# A nanobody against the helix and strand of an ABM domain

The target is an ABM domain-containing protein from Streptomycetaceae: MFARLSTYQGSPVPSEGDLGAHSEEIVRQVQDAPGFRGVYYLVDRATGEAKSLTLWEDEQSMRDSEELAHRIREETARREGQQVVTVEHFEVGFSHLGP

The starting binder is a nanobody (VHH): EVQLVESGGGVVQPGGSLRLSCAASGFTDTSYAMYWYRQAAGIERELIASISSGGSADYVDSVKGRFTISRDNSENTMYLQMNSLRAEDTGLYYCAKYDRIRPPSPWSLYGFELVWGQGTLVTVSS

Predicted complex (target, then binder):
């Protein structure tokens, strides 16, 4: 399994922003992408830093999603008044989610 | 290390055409997509067109059917053919490209950084 981690930074965002609509739009755009396995959107409300972690079945599906990922990053940054800082790619060495 | 230089901007009447160019220099990798952005006065940059390394193009609705993005990988150059120009198309036009970098995380396979050109001005006025 492979992962793309996108980091956003900018002016602090209000802690009560509607993340529900943002998450629905991200999922709608990516859920049908070949090899997509999941997404976490991580926030630090004190600093305004945010991270999007998308999970992919294999390296090829992660690579094939680059164009879609770019469009989603641009929309996210514009909506939240942030800038994309880094985009990093990983092989997932270990994963476990509790019940 | 990678540098992007836009050219081809200018003043044109409504309904007119312009062709923008973006030349990439330095150490570049042609296996990644390239992008055109537009910035009107008082507004943040907006993505308007993208082209994959294989030449597959995508556009926002406001330019679809009027603008055509293309690339020449042998010349490391991207183009934007702009037809049927409108006053609302006035602005600074930027090209952008991801360049592959060594990311800050030691466990990462690779990272991207978006590299920007300095922009070329397009003015649509009668």
């Amino acid at each position: 399994m492979f992962a793309r981690l996108s980091t956003y930074q900018g002016s602090p965002v209000p802690s009560e922003g509607d993340l529900g609509a943002h998450s629905e739009e991200i999922v709608r755009q990516v859920q049908d992408a070949p090899g997509f396995r999941g997404v976490y959107y991580l926030v630090d409300r004190a600093t305004g830093e945010a991270k999007s972690l998308t999970l992919w079945e294999d390296e090829q599906s992660m690579r094939d999603s680059e164009e879609l990922a770019h469009r989603i990053r641009e929309e996210t940054a514009r909506r939240e008044g942030q800038q994309v800082v880094t985009v990093e790619h990983f092989e997932v060495g270990f994963s476990h989610l509790g019940p | 290390e990678v540098q992007l230089v836009e050219s081809g901007g200018g003043v044109v009447q409504p309904g007119g055409s312009l062709r923008l160019s973006c030349a990439a220099s330095g150490f570049t990798d042609t296996s990644y997509a390239m992008y055109w952005y537009r910035q009107a006065a008082g507004i943040e940059r907006e993505l308007i067109a993208s082209i994959s390394s294989g030449g597959s193009a995508d556009y926002v609705d406001s330019v679809k059917g009027r603008f055509t993005i293309s690339r020449d990988n042998s010349e490391n150059t991207m183009y934007l053919q702009m037809n049927s120009l409108r006053a609302e198309d006035t602005g600074l036009y930027y090209c952008a490209k991801y360049d592959r970098i060594r990311p800050p995380s030691p466990w990462s396979l690779y990272g991207f950084e978006l590299v920007w050109g300095q922009g070329t001005l397009v003015t649509v006025s009668s």

Residues are numbered sequentially along each chain, not by an antibody scheme. All structures and changes in binding described here are computed predictions, not measurements.

The site has a helical part, which presents target residues R63, E66, E67, H70, R71, R73 and E74, and a strand part, made of target F2 and the stretch from T86 to E91. In the starting design, binder Y35, Y37, Y98 and L114 gather around target H70, while binder D58 forms a salt bridge with target R71. The nanobody's long CDR3 loop follows the strand, pairing its backbone with target V87 and H89.

Each mutant is made from, and compared with, the best design so far, called the incumbent.

## The helical face

L114Y, in CDR3, is predicted to bind worse. The binder's leucine rests against target H70, but with tyrosine in its place the model finds no reliable pose. A longer, more rigid side chain may fit poorly beside the histidine, although there are no dependable new contacts to confirm this. The starting design remains the incumbent.

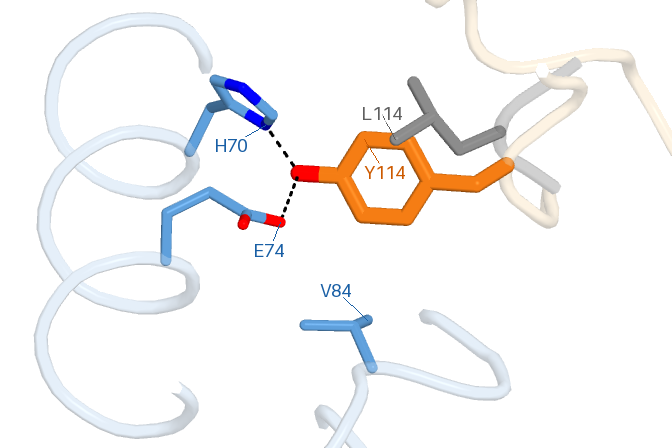
L114Y near target H70, E74 and V84, with the old side chain in gray, the new one in orange and target residues in blue. Dashes in these pictures mark polar contacts in a single prediction; the discussion ignores those that don't recur across predictions.

With S50R, in CDR2, predicted affinity decreases. The binder's serine only grazes target E67. Arginine might seem a natural partner for that glutamate, yet the mutant cannot be placed with confidence. One possible reason is lack of room, since a complementary charge helps only if the side chain carrying it fits. Serine stays.

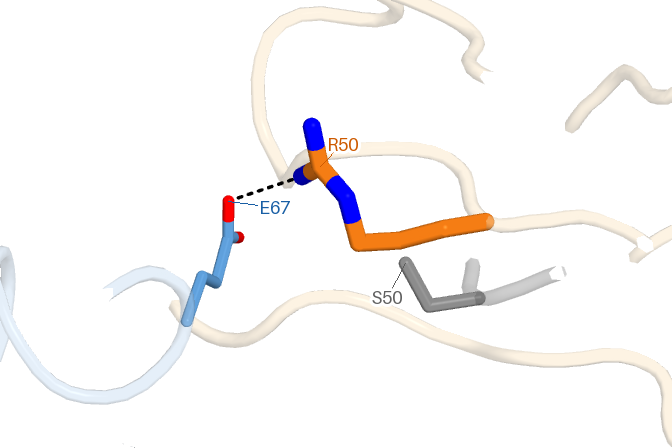
S50R shown with target E67.

## CDR3 along the strand

G111A is predicted to bind better. Glycine at this CDR3 position makes only glancing contact with target V87, E88 and H89, whereas the alanine methyl group packs against E88. The methyl probably fills a small gap, and alanine may also steady the loop by limiting the freedom of its backbone. This mutant becomes the incumbent.

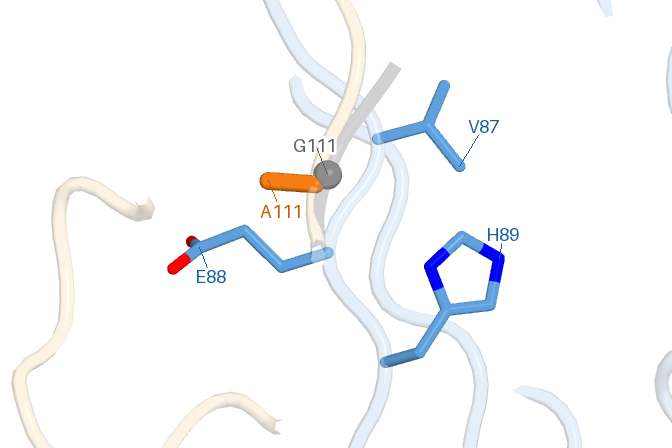
G111A alongside target V87, E88 and H89.

When P104S is introduced, the modelled interface deteriorates. The CDR3 proline lies against target E88, and serine replaces that packing with hydrogen bonds to E88 from its backbone and side chain. Meanwhile, the neighbouring binder S105 loses its own hydrogen bonds to the same glutamate. The bonds have in effect moved along by a residue, probably at the cost of the loop shape that proline supports. Proline is retained.

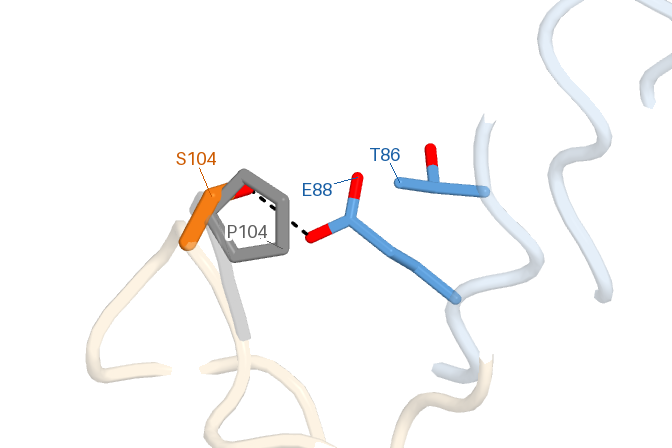
P104S with target T86 and E88.

The A111V mutant is inferior by the score. Valine still packs against target E88, as alanine does, but binder P104 loses its packing there and binder S105 its hydrogen bonds. The branched side chain appears to crowd its neighbours away from the glutamate. Taken together, glycine, alanine and valine suggest a space about the size of a methyl group, and alanine stays.

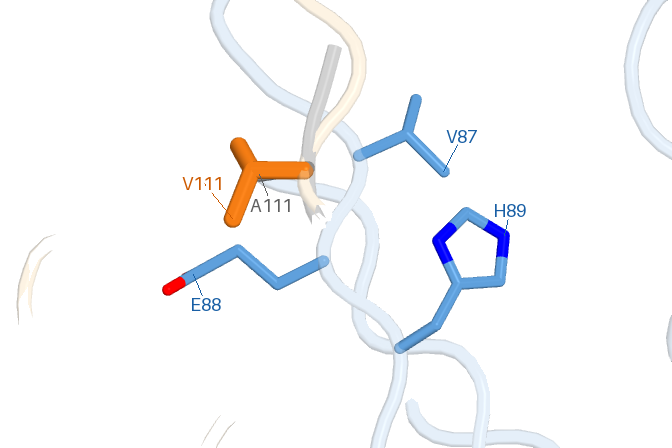
A111V beside target V87, E88 and H89.

E113S leaves predicted affinity about the same. Glutamate and serine alike only brush target V85 from this CDR3 position. Binder I101 gains packing against target T86, without evident benefit. The charge at position 113 seems to matter little, and the mutation is not carried forward.

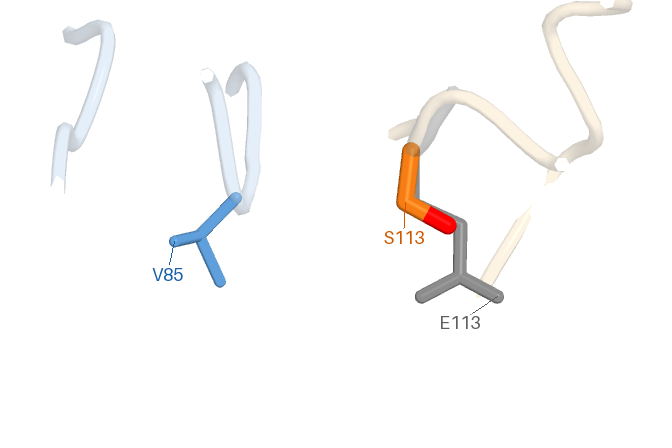
E113S shown with target V85.

## The base of CDR3

For Y98W, predicted affinity decreases. The binder's tyrosine packs against target H70 and hydrogen-bonds to both H70 and R73. Tryptophan keeps the H70 interactions and packs against target R73 and V87, but the hydrogen bond to R73 disappears, as does the packing of binder F112 on V87. The larger ring apparently gives up a well-placed hydroxyl while intruding on a neighbour. The incumbent keeps Y98.

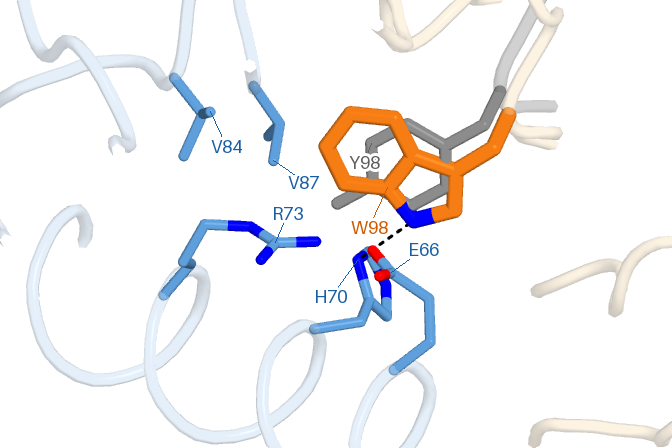
Y98W among target E66, H70, R73, V84 and V87.

Y98R is predicted to bind far worse. The tyrosine's contacts with target H70 and R73 give way to a model with no trustworthy pose. Arginine removes the aromatic ring and would bring a positive charge near target R73, either of which could be responsible. Both replacements are consistent with a site that suits a ring bearing a hydroxyl, and tyrosine remains.

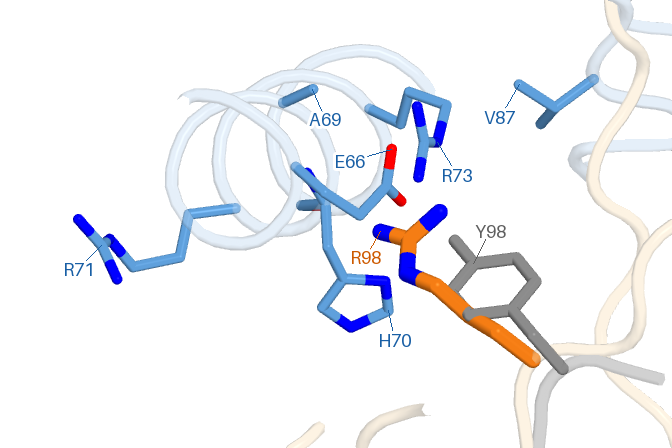
Y98R laid onto the incumbent's pose, with target E66, A69, H70, R71, R73 and V87.

## The middle of CDR3 and the CDR2 turn

With S108Y, the modelled interface deteriorates. This CDR3 serine hydrogen-bonds to the backbone of target H89 and touches target F90. Tyrosine packs against target E88 and F90 but lacks that bond, and binder P104 and S105 lose their contacts with E88. A new hydrogen bond from binder Y35 to target H70 does not compensate. As with A111V, added bulk seems to disturb the loop around the glutamate, and the mutation is set aside.

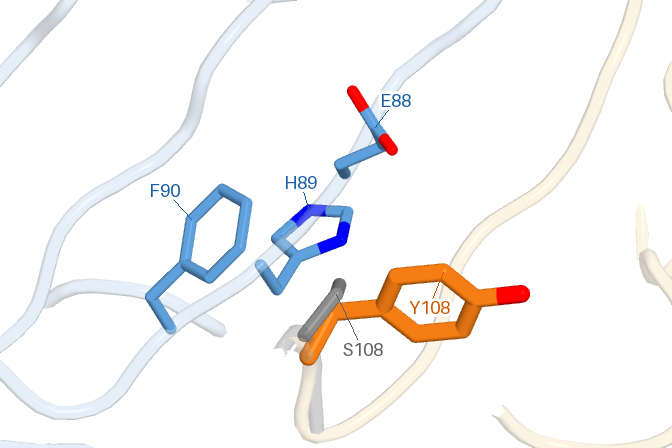
S108Y next to target E88, H89 and F90.

G54S, in CDR2, is predicted to bind about as well as the incumbent. Neither glycine nor serine makes a lasting contact with the target, so the added hydroxyl presumably has nothing to offer the interface. The incumbent is unchanged.

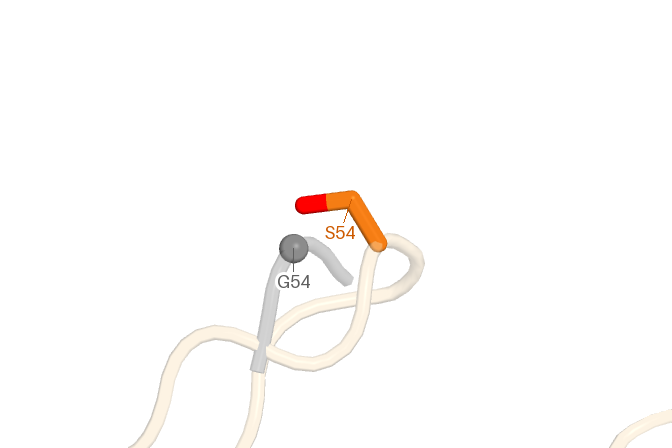
G54S on the binder, with no target residue close enough to be drawn.

## Between strand and helix

F112I increases predicted affinity. The CDR3 phenylalanine spans both parts of the site, touching target E66, V87 and H89. Isoleucine preserves the backbone hydrogen bond with V87 and the packing against V87 and H89, though it does not pack on E66 in this model. Elsewhere, binder Y35 gains a hydrogen bond to target E67. Beta-branched residues favor an extended backbone, so isoleucine may suit the strand pairing, and its smaller size may let the binder settle against the helix. The incumbent now carries G111A+F112I.

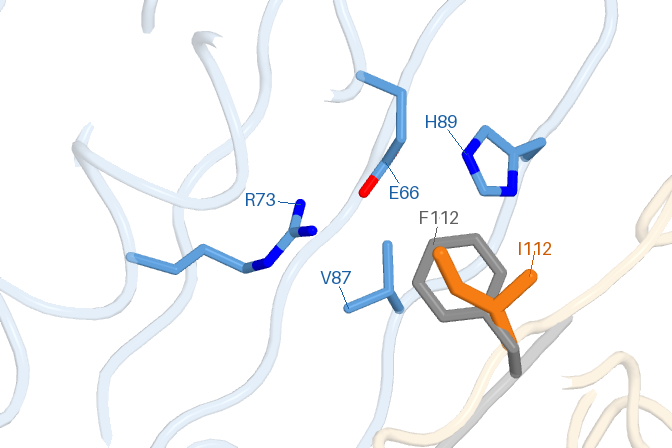
F112I among target E66, R73, V87 and H89.

Y32F, in CDR1, is level with the incumbent by the score. The tyrosine has no persistent contact with the target, and phenylalanine only just reaches target E66. The hydroxyl therefore looks dispensable at this peripheral position, but removing it brings no advantage, and Y32 stays.

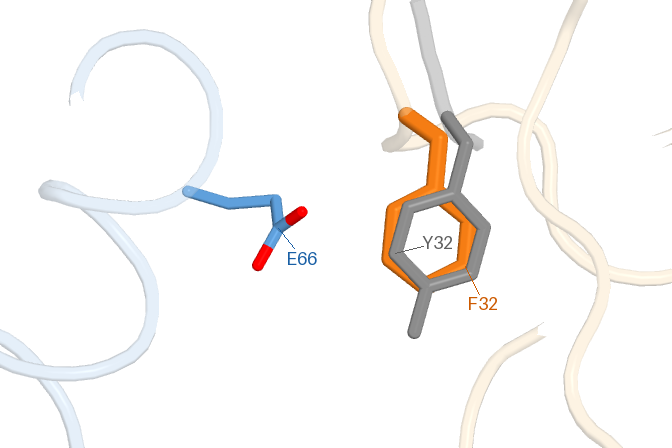
Y32F shown with target E66.

## CDR2 against the helix

The D58W mutant is predicted to bind better. The binder's aspartate packs against target R71 and forms a salt bridge with it. Tryptophan gives up the salt bridge but keeps the packing, and binder L47 now meets R71 as well. Binder S50 gains packing and a hydrogen bond with target E67. In exchange, binder Y35 loses its bond to E67, and binder Y110 loses contact with target M62 and R63.

Arginine has a flat charged group on a hydrocarbon stem, and both can lie favorably against an indole ring. Such packing, together with the new contacts nearby, plausibly outweighs a salt bridge that must compete with water. The incumbent becomes G111A+F112I+D58W.

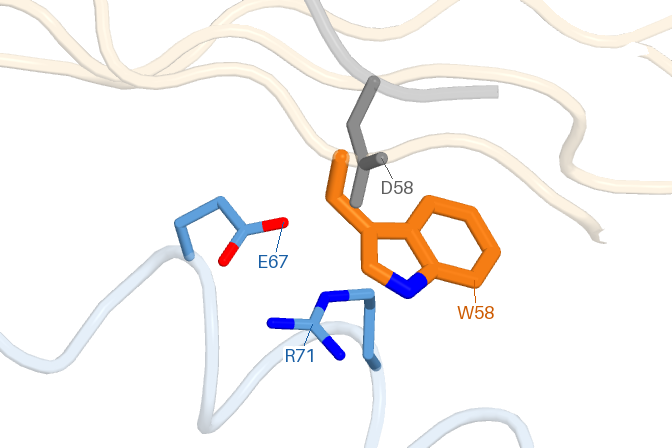
D58W beside target E67 and R71.

## CDR3 near target H89, F90 and R63

With Y110K, predicted affinity decreases sharply. Lysine retains the tyrosine's backbone pairing with target H89 and still packs against it, but an additional hydrogen bond from the binder backbone to H89 is lost. Binder S108 and A111 also stop packing against target E88. The aromatic ring may brace this stretch of loop as a flexible lysine cannot, and a positive charge may be unwelcome near target R63. These modest contact changes do not fully explain so large a drop. Tyrosine is kept.

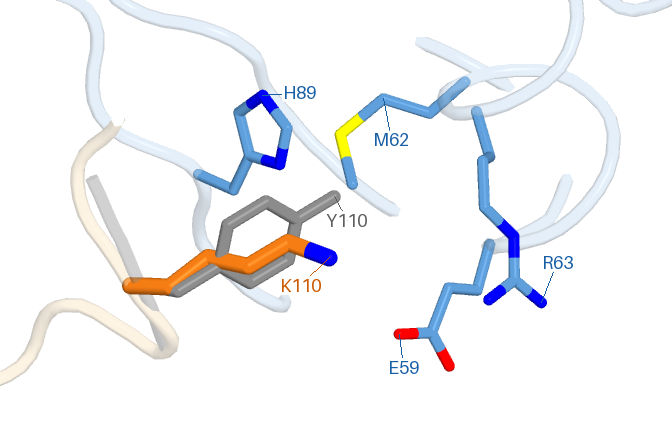
Y110K with target E59, M62, R63 and H89.

W107Y leaves the modelled interface about as good as before. The binder's tryptophan packs against target F90, which the smaller tyrosine only skims, while binder D29 gains a salt bridge to target R63. The two changes may offset each other, or both may be minor. The incumbent keeps W107.

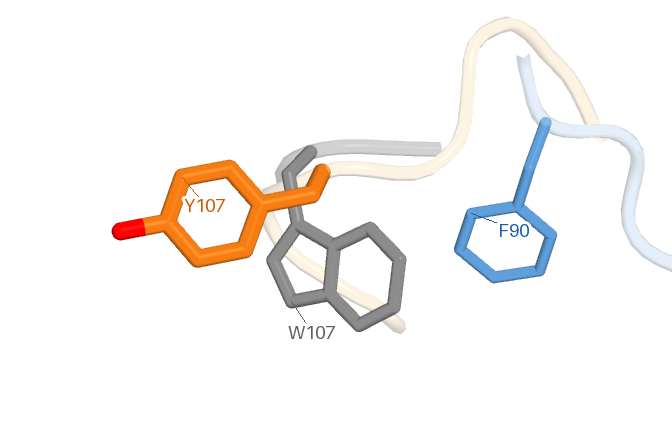
W107Y next to target F90.

R100P is predicted to bind worse. The binder's arginine sits close to target R63, an apparently unfavorable meeting of like charges, and proline removes it without making a stable contact of its own. Binder Y110 gains packing against R63, but binder L47 loses its packing on target R71, and binder Y98 its packing on target E66. Proline restricts the backbone and lacks an amide hydrogen, so it may distort CDR3 at a cost greater than the repulsion it relieves. Arginine stays.

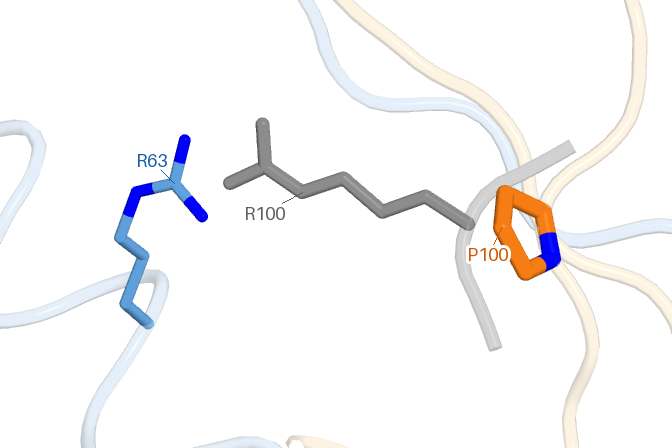
R100P shown with target R63.

## The interface as a whole

The best design of the series is D58W+G111A+F112I. It is predicted to bind far better than the starting nanobody, and its interface is modelled with confidence.

Its sequence is: EVQLVESGGGVVQPGGSLRLSCAASGFTDTSYAMYWYRQAAGIERELIASISSGGSAWYVDSVKGRFTISRDNSENTMYLQMNSLRAEDTGLYYCAKYDRIRPPSPWSLYAIELVWGQGTLVTVSS

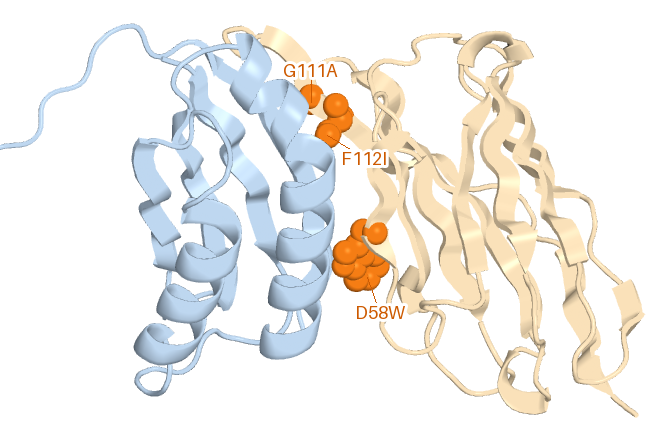
The whole final complex, with the target in pale blue, the binder in pale orange and the side chains of D58W+G111A+F112I as orange spheres.

Along the strand, the predictions favor a CDR3 whose backbone pairs with target H89 through L109 and Y110, and with target V87 through residue 112. Among the side chains compared, they prefer tyrosine at binder position 110, alanine at 111 and isoleucine at 112. Binder P104, S105 and S108 complete a close fit around target E88 and F90, with proline preferred at 104 and a small hydrogen-bonding residue at 108.

On the helix, they favor tyrosine at binder position 98 to bond with target H70 and R73, leucine at 114 against H70, a small polar serine at 50 facing target E67, and tryptophan at 58 against target R71. Binder Y35 and Y37 also contact H70, but like L109 they are not varied, so their importance is inferred from the structure alone.

The substitutions tried at binder positions 32, 54, 107 and 113 make little predicted difference. The changes to avoid are extra bulk at 98, 108 or 114, growth from alanine to valine at 111, long basic side chains at 50, 98 or 110, and proline at 100. Overall, the predictions favor side chains that fit the available space and preserve the loop's hold on the strand over those that merely offer a matching charge.